Q: The target is a HEAT repeat domain-containing protein from Micrococcaceae.

Target sequence: MDRHDWDVHLPEPHRPRPDAGPVPPAAVLAGLESEDWQVREAACRVAGGQGVTEAERALEGLLADPDPRVRSAAAHALGTVGRESAARVLHGLVMDPDSVLASAAEEALERIAERLGRPDLRPGTDY

Starting nanobody, numbered sequentially along the chain: QVQLQESGGGLVQPGGSLRLSCAASGTIIGLNIMGWYRQAPGKERELVASITPDDRIRYAESVEGRFTISRDNVKNTLYLQMNSLKPEDTAMYYCRDLWENSWGQGTQVTVSS

A: The structures and every effect on binding are computational predictions, based on how a model rates the interface, and are not measurements.

Q: What does P53→D + D54→E do in the binder's CDR2?

A: Predicted binding is improved, and this mutant becomes the working design. P53 has no stable target contact and D54 only grazes target R57, whereas D53 and E54 both form salt bridges with that arginine. Binder T52 also settles against target G61. Charge pairing probably helps, though neither mutation can be credited alone.

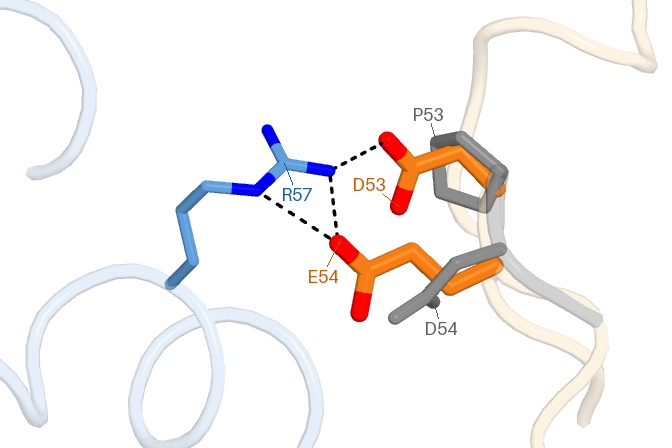
P53→D + D54→E beside target R57, with old side chains in gray, new ones in orange and target residues in blue. Here and below, any dashes link polar atoms that lie close in one sampled model; only those that persist from model to model count as bonds in the text.

Q: What about I33→R in CDR1?

A: It ranks far lower. Like isoleucine, the arginine lies against target E60, and it adds a salt bridge there. It also brings a positive charge close to target R57, and that repulsion may outweigh the new pairing. I33 stays.

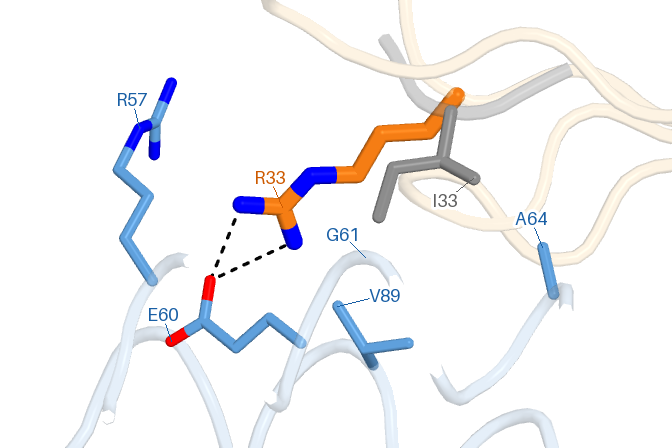
I33→R with target R57, E60, G61, A64 and V89.

Q: How does W99→T in CDR3 fare?

A: It is predicted to be advantageous and joins the working design. Tryptophan rests against target S85, R88 and V89, while the much smaller threonine only brushes R88. The lost contacts do not explain the gain, though the loop may sit more easily without a bulky ring.

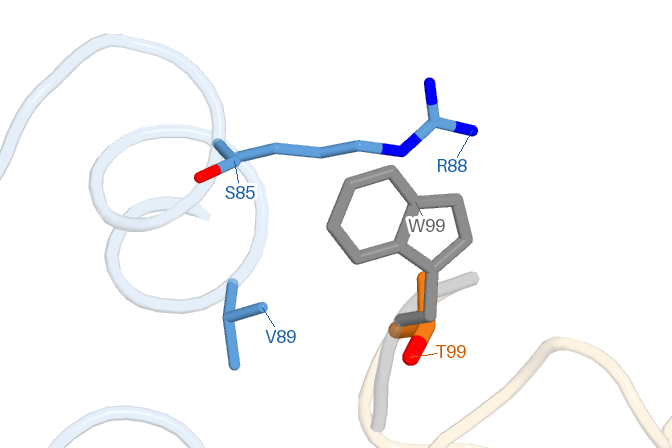
W99→T with target S85, R88 and V89.

Q: And N101→H, in the same loop?

A: This mutant ranks higher, so H101 is carried forward. Asparagine simply sits against target G92. Histidine keeps that contact, reaches target H91 and hydrogen-bonds to the backbone of target R88 and G92, so its polar ring plausibly anchors CDR3 to this helix. Elsewhere, binder I33, L47 and R58 pick up contacts with target E60, D65 and L62, respectively.

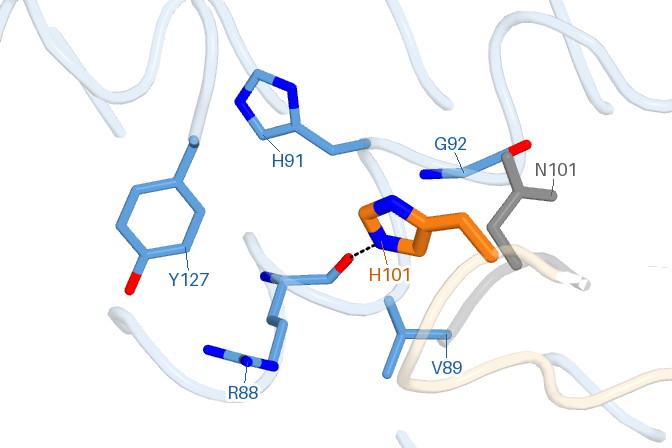
N101→H with target R88, V89, H91, G92 and Y127.

Q: What happens with S50→I + D53→Y in CDR2?

A: Predicted binding is reduced, and the nanobody sits differently. S50 hydrogen-bonds to the backbone of target A64, while isoleucine, lacking a hydroxyl, only skims target A64 and L93. Y53 trades the salt bridge to target R57 for contact with R57 and E60 and a hydrogen bond to E60. Either mutation could be responsible, and neither is kept.

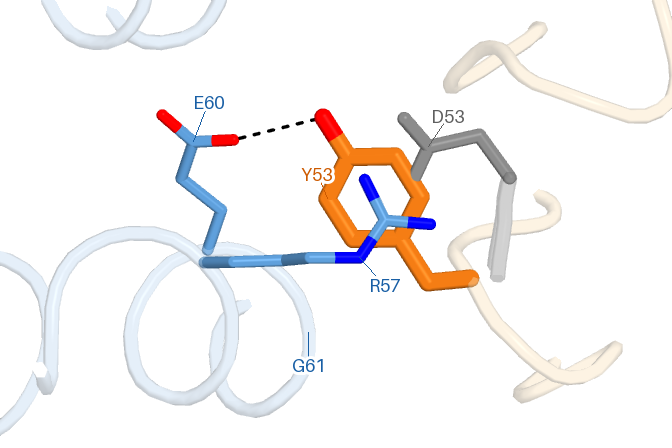
D53→Y with target R57, E60 and G61.

Q: What does S50→N do on its own?

A: It ranks lower, although asparagine retains both the contact and the backbone hydrogen bond with target A64. Binder R58 shifts from target L62 toward E33, E35 and R40, while binder R45 and L47 lose touch with target P97 and D65. The larger side chain may unsettle the surrounding fit.

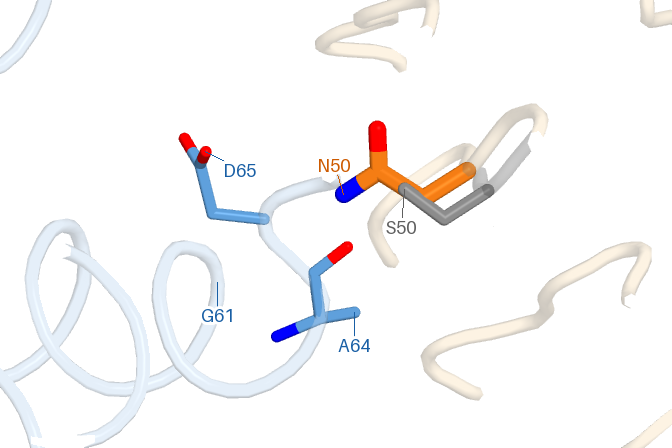
S50→N with target G61, A64 and D65.

Q: And S50→T?

A: This is predicted to be severely damaging. Threonine also preserves the hydrogen bond to target A64, but binder I33, T52 and R58 lose their respective contacts with target E60, G61 and L62. The site seems to have little room for even an added methyl group, and serine stays.

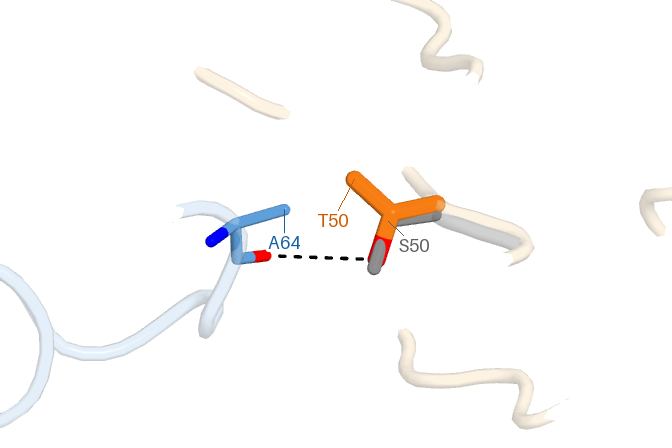
S50→T with target A64.

Q: How about S50→P + R96→K, spanning CDR2 and CDR3?

A: The mutant ranks far lower. In the working design, S50 bonds to the backbone of target A64 and binder R96 forms a salt bridge with target D96. The mutant cannot be placed reliably, so its contacts are unknown. Proline cannot donate a hydrogen bond and lysine offers fewer than arginine, but their effects cannot be separated.

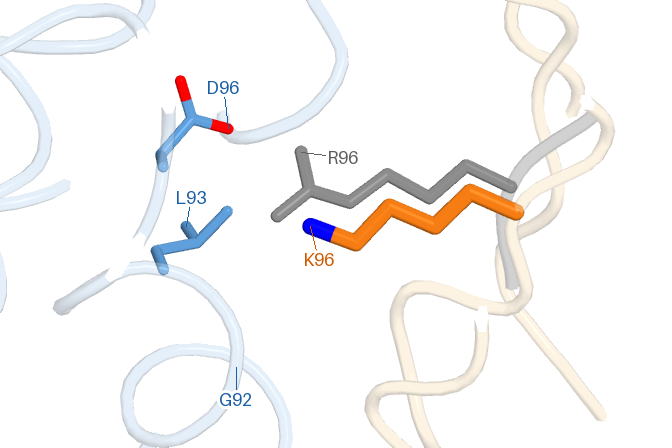
R96→K with target G92, L93 and D96.

Q: What does R58→V do in CDR2?

A: Predicted binding is sharply reduced. Although close to the like-charged target R40, the arginine stretches across target L62, D65 and P66 and forms a salt bridge with D65. Valine reaches only P66, which suggests it is too short. Binder R56 also loses its salt bridge to target E33, while gaining a hydrogen bond to the backbone of target L32.

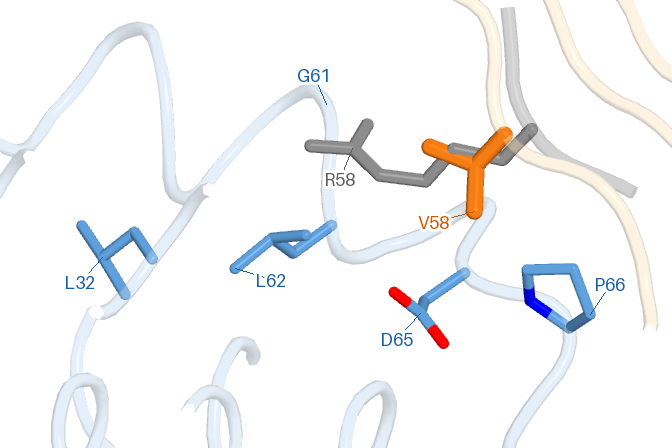
R58→V with target L32, G61, L62, D65 and P66.

Q: How does I33→V compare with the working design?

A: It ranks lower. Isoleucine leans on target E60, whereas valine makes only glancing contact with target A64, and binder L47 loses its contact with target D65. Isoleucine's extra carbon appears to provide useful reach.

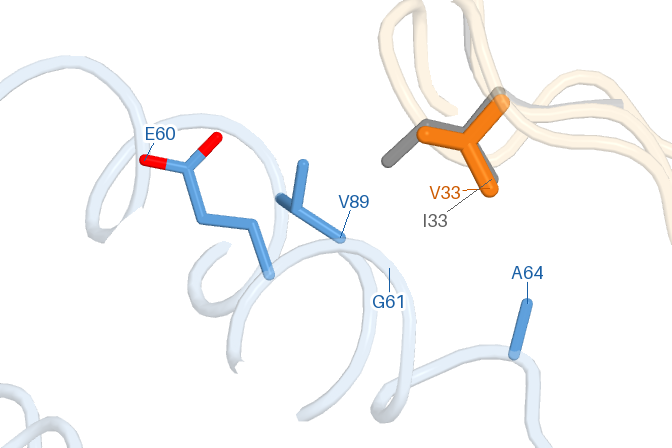
I33→V with target E60, G61, A64 and V89.

Q: And Y59→H in CDR2?

A: Predicted binding is essentially unchanged, and Y59 stays. Either ring only grazes target P66, consistent with a peripheral position. Binder R96 gains a hydrogen bond to the backbone of target G92, while binder R58 slips away from target L62.

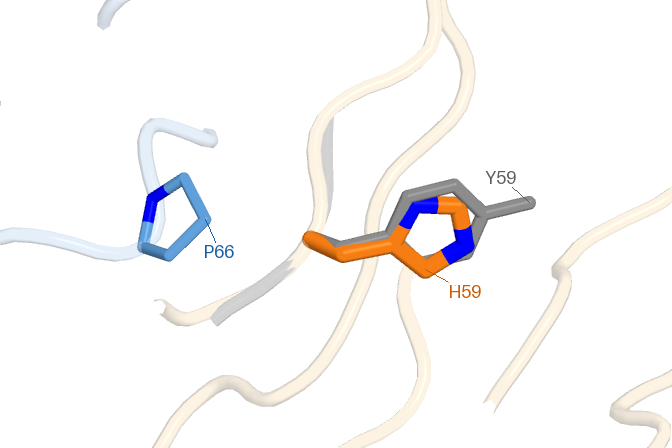
Y59→H with target P66.

Q: What comes of D53→N + R96→Y?

A: The pair is predicted to be highly damaging. It removes the charges behind the salt bridges from binder D53 to target R57 and from binder R96 to target D96. That loss is a plausible cause, but no dependable arrangement emerges to show what the new residues do.

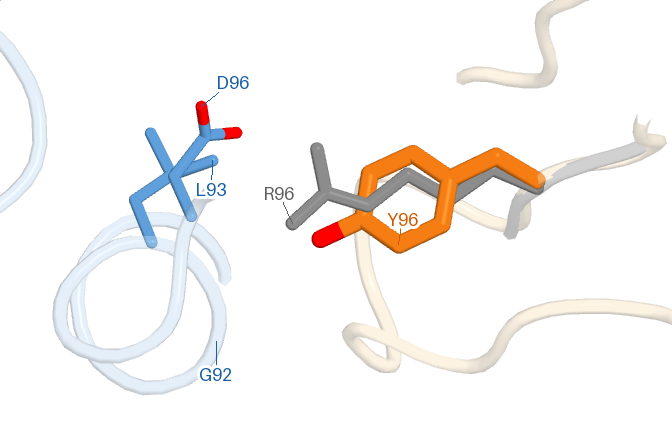
R96→Y, with the mutant laid onto the working design's pose, beside target G92, L93 and D96.

Q: What about E54→D, which restores the starting residue?

A: It is predicted to be tolerated, with no clear gain, so E54 stays. The shorter aspartate still forms a salt bridge with target R57. With D53 present, either acid seems to serve.

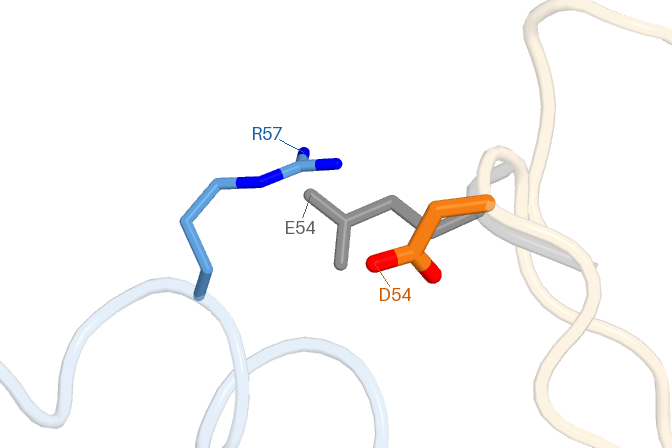
E54→D with target R57.

Q: How does E54→S + R58→L fare?

A: It ranks about the same and is not adopted. Serine gives up the salt bridge to target R57. Leucine loses the bridge to target D65 and the contact with L62, but still lies against D65 and P66. Binder R56 and R96 gain hydrogen bonds to the backbone of target L32 and G92, and R56 now sits near the like-charged target R40. Compared with valine, leucine hints that reach matters more than charge at position 58, though it is not tested alone.

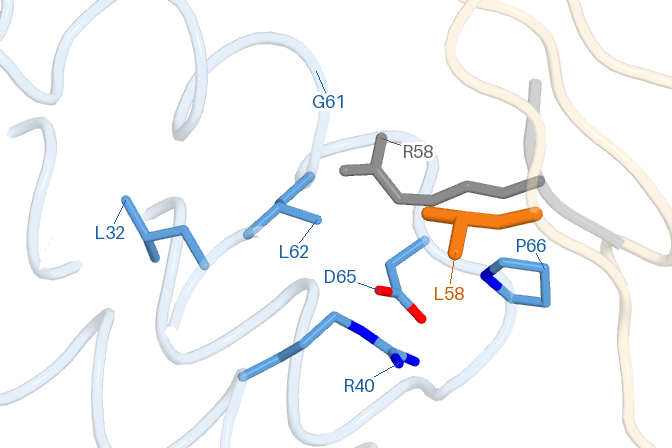
R58→L with target L32, R40, G61, L62, D65 and P66.

Q: What does T99→D do?

A: Predicted binding is reduced. Both residues make only faint contact with target R88 and V89, and aspartate forms no salt bridge. Binder R58 moves from target L62 to R40, and binder R96 bonds to the backbone of target G92. These changes do not clearly explain the drop.

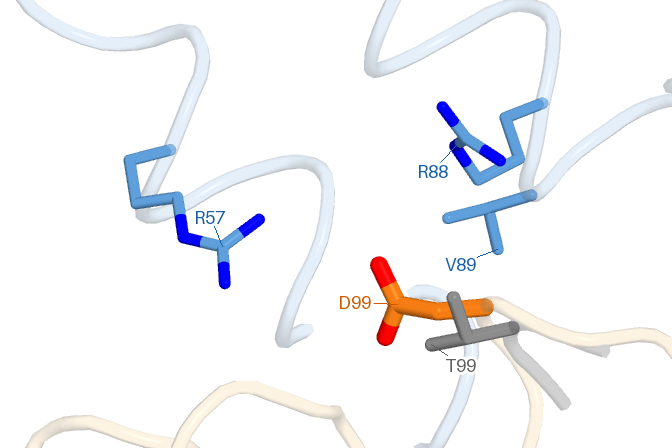
T99→D with target R57, R88 and V89.

Q: And D53→S + R56→K?

A: Predicted binding is about unchanged, so the working design stands. Serine drops the salt bridge to target R57, while lysine keeps the one to target E33 without arginine's close packing. Binder I33 and T52 lose contact with target E60 and G61. Binder E54 may be enough to pair with target R57.

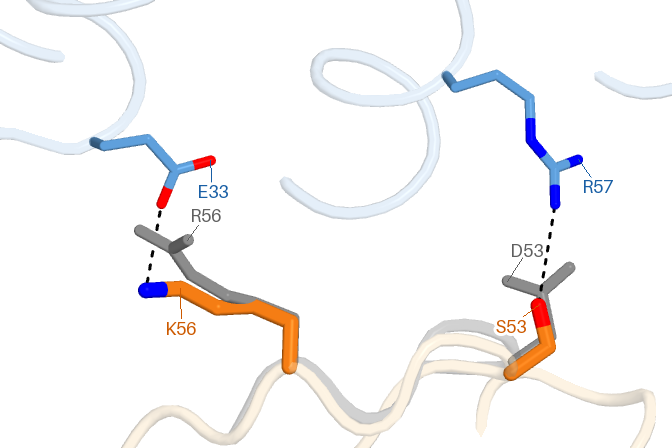
D53→S + R56→K with target E33 and R57.

Q: What about T99→Y?

A: It ranks lower and is set aside. Where threonine only brushes the target, Y99 presses against target V89 and makes a backbone hydrogen bond to target R88. Binder L98 also meets V89. The added contacts do not account for the result, but as with tryptophan, a large ring may fit poorly here.

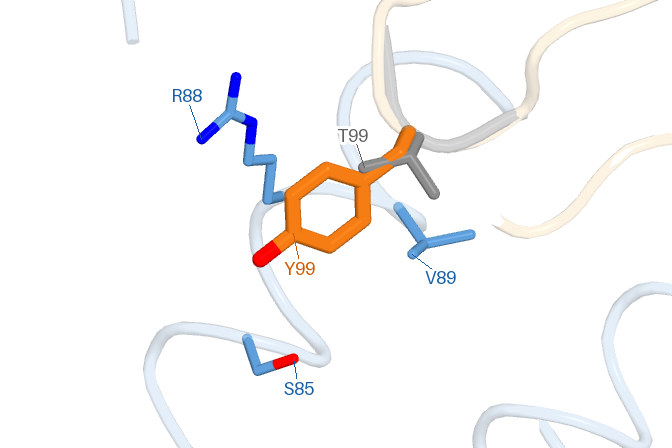
T99→Y with target S85, R88 and V89.

Q: Which design ranks highest overall?

A: It is the one carrying P53→D + D54→E + W99→T + N101→H. Its predicted binding is greatly improved over the start, and its interface is modelled with confidence.

Final sequence: QVQLQESGGGLVQPGGSLRLSCAASGTIIGLNIMGWYRQAPGKERELVASITDEDRIRYAESVEGRFTISRDNVKNTLYLQMNSLKPEDTAMYYCRDLTEHSWGQGTQVTVSS

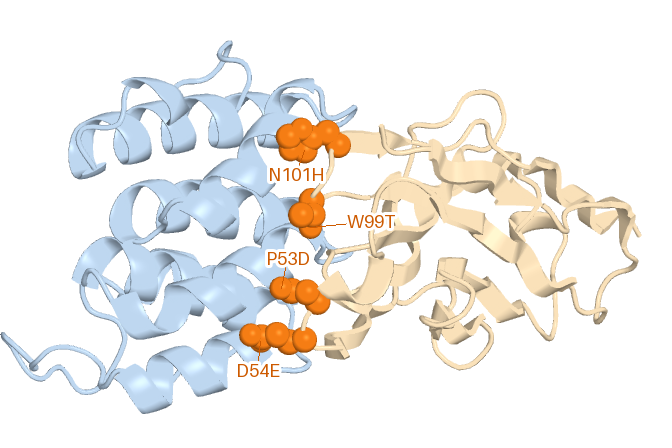
The final complex, with the target in pale blue, the binder in pale orange and side chains that differ from the start as orange spheres.

Q: What does this target want from a binder?

A: The predictions favor complementary charges: an acid at binder position 53 or 54 for target R57, a positive residue at 56 for target E33, and binder R96 and E100 for target D96 and R88. The case for R96 rests on its contacts and on double mutants, and that for E100 on contacts alone.

They also favor a close fit, with isoleucine at 33, a small serine at 50 against target A64, a side chain at 58 long enough to reach target D65, a compact neutral threonine at 99, and histidine at 101 bonding to the target's helix backbone.

They argue against arginine or valine at 33, anything larger than serine at 50, valine at 58, and a bulky aromatic or aspartate at 99. An added contact does not by itself mean improved predicted binding.